Target, the nitrogen fixation protein NifZ from Rhodanobacteraceae: MSGSPIKARLIAEIPVERVDFASGEGAAWPVIGDIVELDQGFTGPNGQPMGMVVCFNDDRSVRWAADVLDSEIELLS

Starting binder, a nanobody: QVQLQESGGGLVQAGGSLRLSCAASGSTSNIRLMGWYRQAPGKQREFVAISMPLSTSLAGSVKGRFTISRDNAKNTVYLQMNSLEPEDTAVYYCNVLQRRGEYWGQGTQVTVSA

A model of the two together, with the target as the first chain:
């Protein structure tokens, strides 16, 4: 479906082992408060709900991507 | 630890099409994101497209003309470039993101003549 992406705000630090990042301008590392888009939901190894989120630069290139827990993000609207 | 091999570049007249390929080899088990950037002489490298697990993102300047796809079994990403314009002339670089790692290909030249 080509509808609007699901947006969320990062509200907790993400362990470095769950982060993919692009070598972009400035700090590519996740920062609490970053606005992200949920790309994929999945069940983690301990049965916990998880999702892949992507933080984009202004030009739509990837700044960083990560697997996050529900508790690490706050869905927007 | 990941080696990337681009192919499919070349010389084409405006309005033409090319298909770029980038095959990843080596330690490929954790590749998450694969994409394309390009750099024209005298300009900064710019984003073209990226393939995410369920979706894609394309730069506005190529949306509607380029499509990105990937074959996960071959760890290969493709860029279909249609309706090429002289402004698309650049070296195109494959980019791969893994956990705490980023890899770049050597680049393949695309030249679009008027």
């Amino acid at each position: 479906m080509s509808g609007s992406p699901i947006k969320a705000r990062l509200i907790a630090e993400i362990p470095v082992e769950r982060v993919d990042f692009a070598s972009g301008e400035g700090a590519a590392w996740p920062v609490i408060g970053d606005i992200v888009e949920l790309d994929q939901g999945f069940t983690g190894p301990n049965g916990q709900p998880m999702g892949m989120v992507v933080c984009f630069n202004d030009d739509r290139s990837v700044r960083w991507a990560a697997d996050v827990l529900d508790s690490e993000i706050e869905l927007l609207s | 630890q990941v080696q990337l091999q681009e192919s499919g570049g070349g010389l084409v007249q405006a309005g033409g099409s090319l298909r770029l390929s980038c095959a990843a080899s080596g330690s490929t088990s954790n590749i998450r994101l694969m994409g394309w950037y390009r750099q024209a002489p005298g300009k900064q490298r710019e984003f073209v497209a990226i393939s995410m697990p369920l979706s894609t993102s394309l730069a506005g300047s190529v949306k509607g003309r380029f499509t990105i796809s990937r074959d996960n079994a071959k760890n290969t990403v493709y860029l279909q470039m249609n309706s090429l314009e002289p402004e698309d002339t650049a070296v195109y670089y494959c980019n791969v993101l893994q956990r705490r790692g980023e890899y770049w290909g050597q680049g393949t030249q695309v030249t679009v003549s008027a």

The site lies across strands and loops of the target, where hydrophobic F21, M52, V54, F56 and V62 are accompanied by acidic D20, D39 and D67. The binder's CDR1 and CDR3 meet the D20 side, CDR2 covers D39 and F56, and the framework rests on the target's D59 to S61 loop. Numbering is sequential along each chain and follows no antibody scheme. All structures and binding changes here are computed, not measured.

The first mutant takes S to Y at position 57, in CDR2. The predicted effect on binding is negative. Binder S57 lies against target F56 and hydrogen-bonds to the backbone of R60, whereas the tyrosine version has no reliable pose. The ring may be too large for this spot.

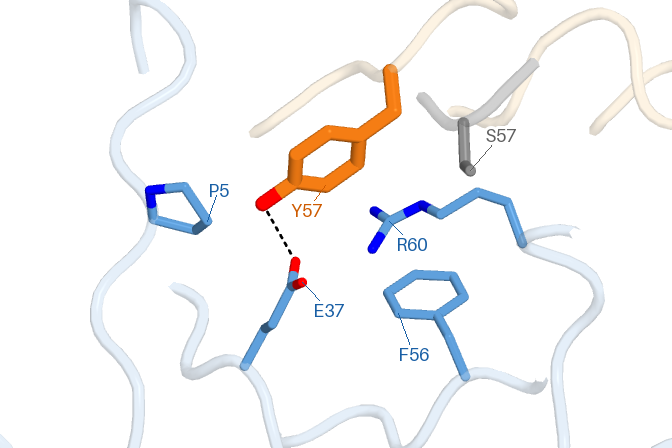
S to Y at position 57, with the old side chain in gray, the new one in orange and target residues, including F56 and R60, in blue. These views use one predicted model apiece and draw its polar contacts as dashes; the text follows the consensus of the predictions, so the two can differ.

The mutant with R to Q at position 32, in CDR1, is predicted to bind about as well as the current lead, still the starting design. Glutamine gives up the salt bridges to target D20 and D67, while binder R99 gains a backbone hydrogen bond with D20, which may compensate. The lead keeps R32.

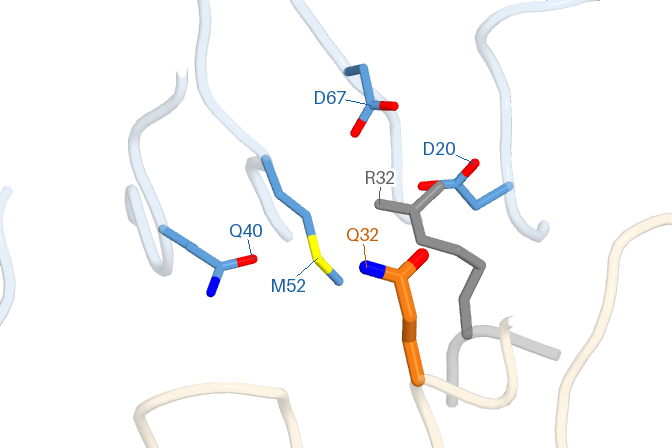
R to Q at position 32, beside target D20 and D67.

Change: L to W at position 33, L to Y at 54 and R to G at 100. Predicted hold on the target: far looser. In the lead, L33 touches target M52 and V62, L54 meets D39 and Q40, and R100 touches V16. The mutant cannot be placed with confidence. Crowding by the aromatic rings is plausible, but no substitution is isolated.

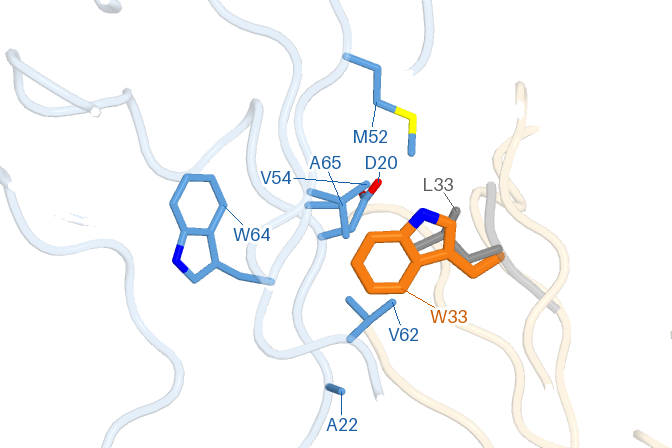
L to W at position 33, overlaid on the earlier pose near target M52, V54 and V62.

The computed effect of M to N at position 52 with E to I at 102 is negative. Binder residue 52 leaves target V54 and F56 for D39, and residue 102 trades hydrogen bonds with target S23 for contact with F21 and V62. The pose shifts, and binder R32 loses its salt bridge to target D67 while gaining one to D39. Either substitution could drive this rearrangement.

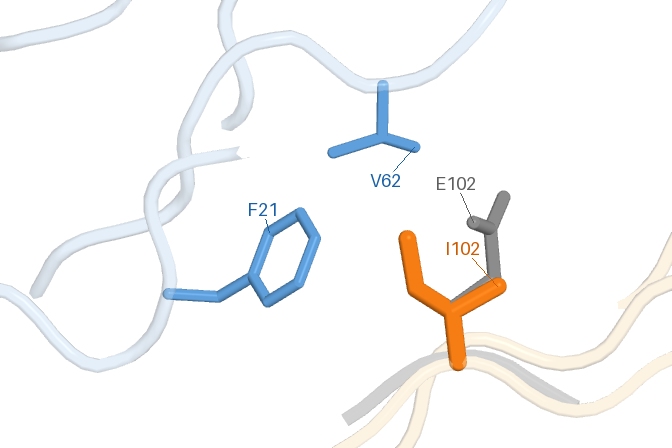
E to I at position 102, with the old binder overlaid on the new pose near target F21 and V62.

With R to L at both positions 32 and 100, the binder is expected to bind far less avidly than the current lead. No dependable pose emerges. Leucine cannot reproduce R32's salt bridges, yet glutamine there is tolerated, so the cause may be the hydrophobic replacement, the loss of R100 beside target V16, or the removal of two positive charges near an acidic surface.

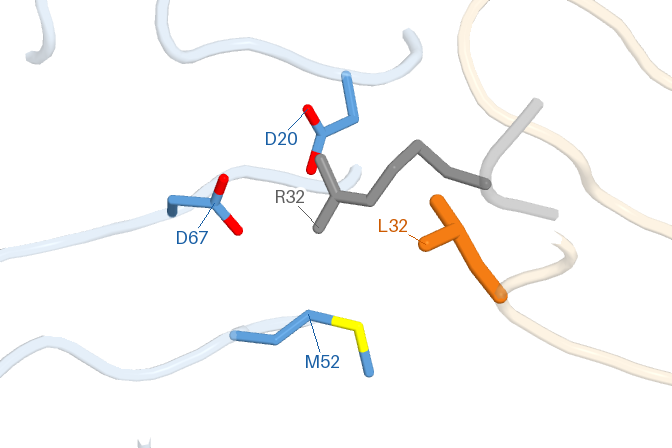
R to L at position 32, beside target D20, M52 and D67.

Change: S to N at position 55, in CDR2. Modelled hold on the target: far tighter. Serine already hydrogen-bonds to target D39. Asparagine keeps that bond, adds one through its backbone and rests against the aspartate, which binder P53 now also touches. The longer amide seems to seat the loop better around the carboxylate. This mutant becomes the current lead.

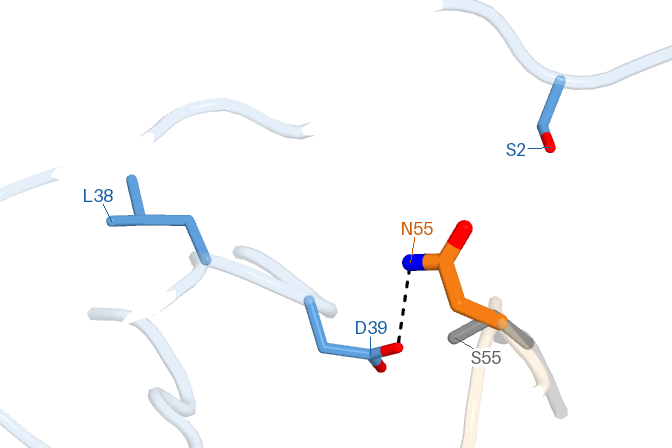
S to N at position 55, beside target L38 and D39.

Together, M to G at position 52, L to M at 54 and L to Y at 97 have a strongly negative predicted effect. Binder M54 preserves the contacts with target D39 and Q40, but G52 loses V54 and F56, and Y97 keeps F21 while losing V62. Uncovering the hydrophobic strand surface is a likely cost, though the substitutions cannot be separated.

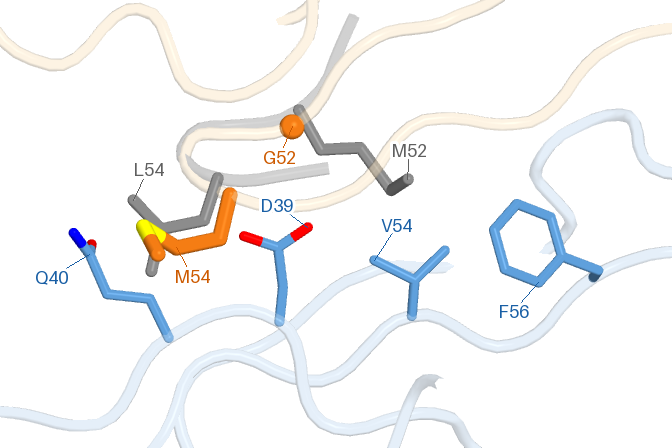
L to M at position 54 and M to G at 52, with target D39, Q40, V54 and F56.

The mutant with R to D at position 99 and E to T at 102, both in CDR3, is predicted to bind far less avidly than the current lead. Binder R99 hydrogen-bonds to the target backbone at E17 and D20, while D99 only grazes D20. T102 still touches target F21. Repulsion between the aspartates may explain much of the loss.

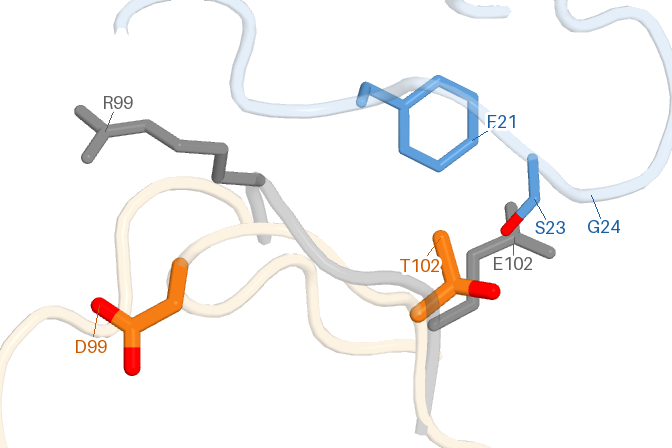
R to D at position 99 and E to T at 102, with the old binder overlaid on the new pose near target F21, S23 and G24.

Change: P to S at position 53, L to Y at 54 and S to M at 57. Expected hold: far looser. These CDR2 residues ordinarily cover target D39, Q40, M52 and F56, and the mutant finds no trustworthy placement. Losing proline's rigidity while enlarging nearby side chains could spoil the loop's fit.

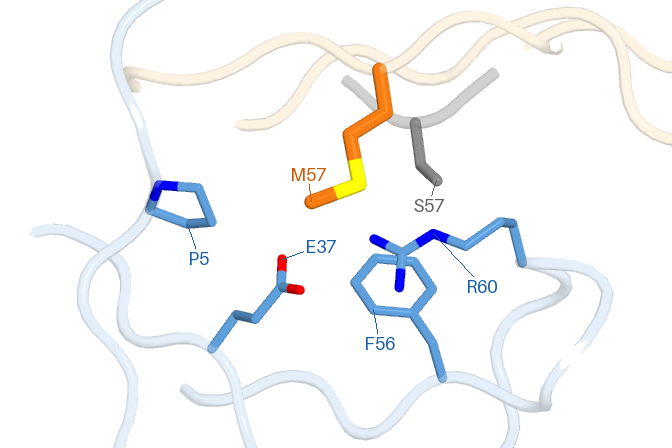
S to M at position 57, beside target F56 and R60.

The modelled effect of S to R at position 57 is strongly negative. Arginine forms a salt bridge with target E37, but loses serine's contact with F56 and its bond to the R60 backbone. It also brings a positive charge close to target R60. The new ion pair apparently cannot repay these costs.

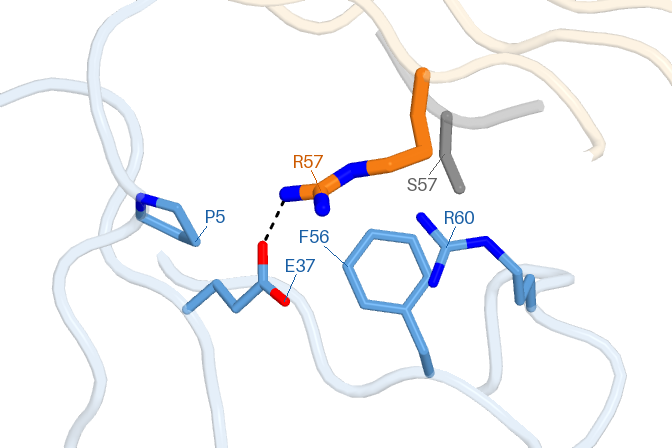
S to R at position 57, among target E37, F56 and R60.

A mutant combining N to D at position 55, S to Y at 57 and L to A at 58 is expected to bind far less avidly than the current lead. Its pose is uncertain. Binder L58 only brushes target R60, so suspicion falls on the others: D55 would put an acid against target D39, and Y57 is already unfavorable alone.

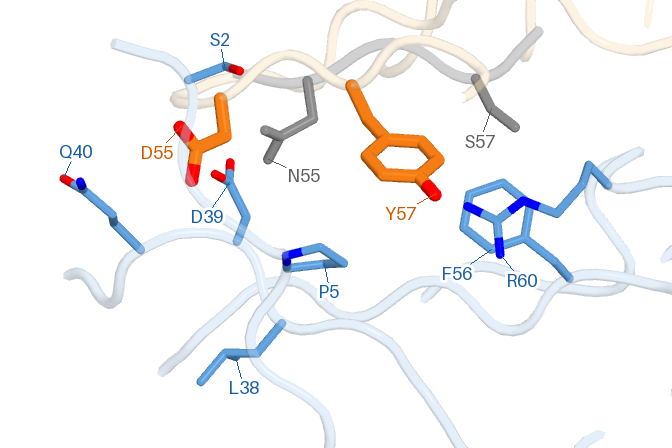
N to D at position 55 and S to Y at 57, with target D39, F56 and R60.

Change: R to F at position 32, R to Y at 99 and G to Y at 101. Predicted hold: far looser. The lead's arginines both engage target D20, and its G101 backbone bonds to target S23. With no credible pose for the mutant, lost charge and added bulk are only candidate explanations.

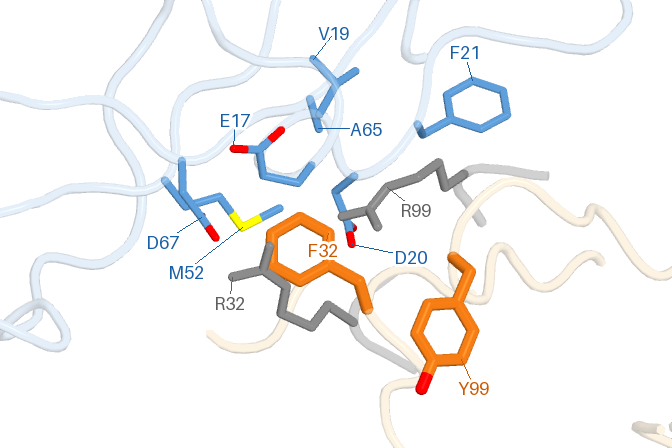
R to F at position 32 and R to Y at 99, overlaid on the earlier pose near target E17, D20 and D67.

The predicted effect of L to V at position 54 with L to Q at 97 is positive. Binder V54 retains the backbone bond to target D39 and the contacts with D39 and Q40. Q97 stays against target F21 but leaves V62. No contact is gained, so the contacts do not explain the improvement. Both substitutions enter the current lead.

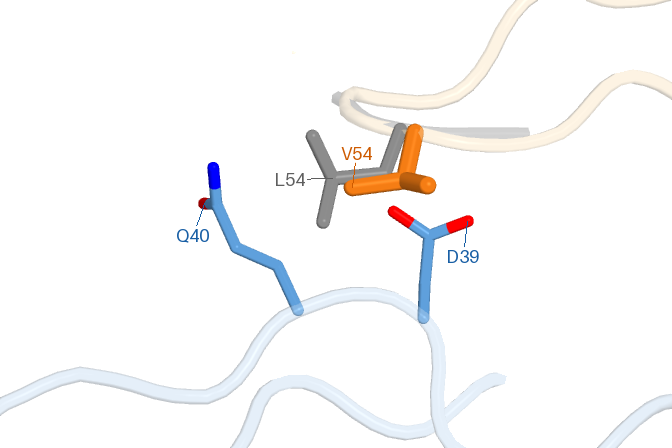
L to V at position 54, beside target D39 and Q40.

The mutant with N to L at position 55 is computed to bind less avidly than the current lead. Leucine keeps the backbone bond to target D39 and lies against it, but cannot make the side-chain hydrogen bond. Since leucine and asparagine are similar in size, polarity appears to matter here.

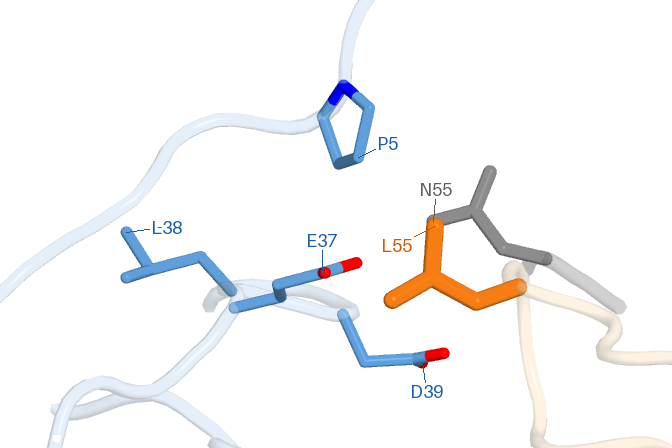
N to L at position 55, beside target E37, L38 and D39.

Change: S to L at position 57, A to N at 59 and E to M at 102. Modelled hold: far looser. The pose shifts, taking binder residue 57 from target F56 and R60 to D39, M52 and V54, and residue 102 from target F21 to S61. Binder N59 finds no stable partner. The result fits a need for a small residue at 57 without isolating it.

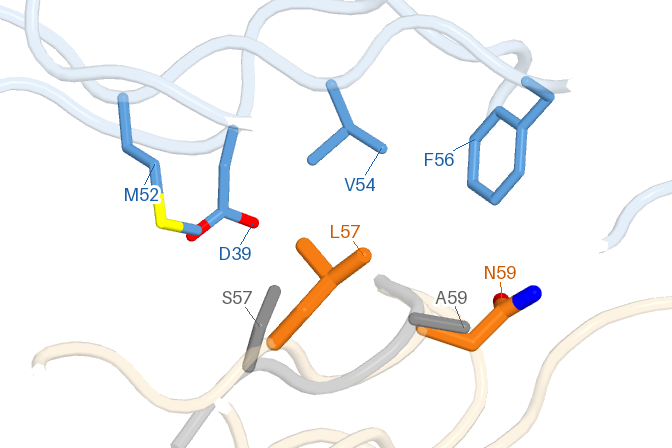
S to L at position 57 and A to N at 59, with the old binder overlaid on the new pose near target D39, M52, V54 and F56.

The computed effect of Q to H at position 98 is neutral. Glutamine skims target D20 and F21, and histidine skims only D20, so little seems to be at stake in the exchange. The current lead stays.

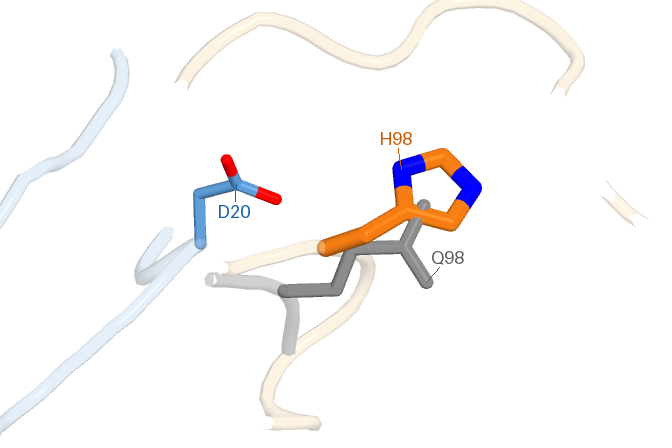
Q to H at position 98, beside target D20.

With Q to V at position 97, the binder is predicted to bind far less avidly than the current lead. Valine touches target V62 as well as F21, but binder F47 loses target D59 and S61, and L33 moves from target M52 to V54 and V62. The branched side chain may gain local contact at the expense of the wider fit.

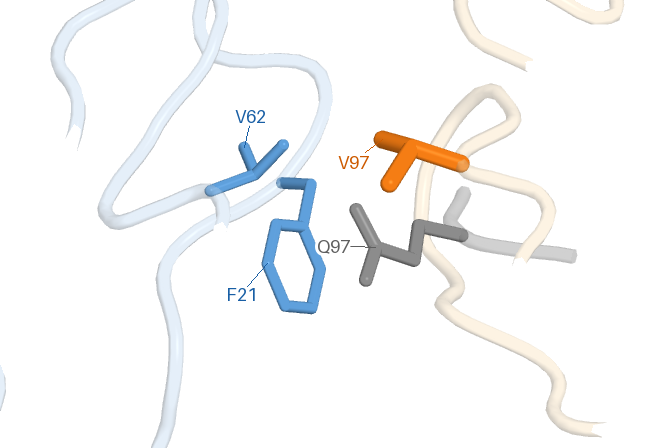
Q to V at position 97, beside target F21 and V62.

Change: Q to K at position 98, R to G at 99 and E to M at 102. Expected hold: tighter. Binder K98 forms a salt bridge with target D20, which glutamine hardly reaches. G99 loses arginine's bonds to target E17 and V19, but keeps the backbone pairing with D20 and extends it to A22. M102 stays on target F21. Moving the positive charge and freeing the backbone may work together, although no substitution is tested alone. All three are kept.

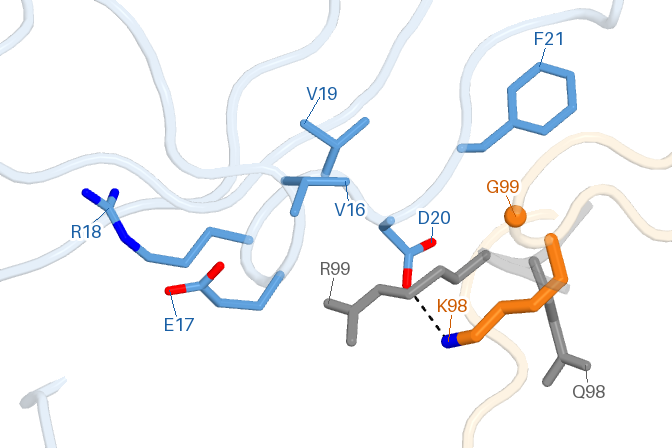
R to G at position 99 and Q to K at 98, along target V16 to F21.

This last mutant is the best design overall, predicted to bind far better than the start and modelled with a confident interface. It carries V54, N55, Q97, K98, G99 and M102.

Final sequence: QVQLQESGGGLVQAGGSLRLSCAASGSTSNIRLMGWYRQAPGKQREFVAISMPVNTSLAGSVKGRFTISRDNAKNTVYLQMNSLEPEDTAVYYCNVQKGRGMYWGQGTQVTVSA

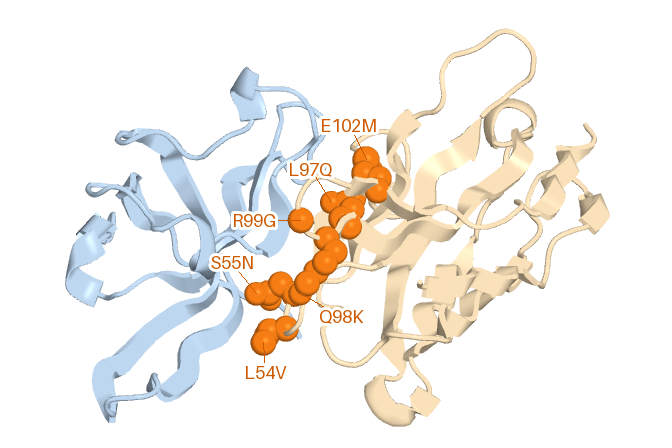
The final complex, with the target in pale blue, the binder in pale orange and side chains that differ from the start as orange spheres.

The predictions favor a binder that covers NifZ's hydrophobic surface and supplies partners for its aspartates. In CDR2, the clearest preferences are a neutral hydrogen-bonding amide at 55 for target D39, and a small serine at 57 against target F56 and the R60 backbone. Binder L33, I50, M52 and P53 provide nonpolar cover for target F21, M52, V54, F56 and V62, while binder V54 meets D39 and Q40 and framework F47 rests on the D59 to S61 loop.

Near target D20 and D67, the predictions favor positive charge, supplied by binder R32 and K98, although glutamine is tolerated at 32. Glutamine is preferred to valine at binder position 97, and glycine at 99, in the company of K98 and M102, pairs with the target backbone. They disfavor bulky residues at 57, leucine at 55 and, on the evidence of combined substitutions only, acids facing target D20 or D39, loss of the binder's M52, and several new aromatic rings at once.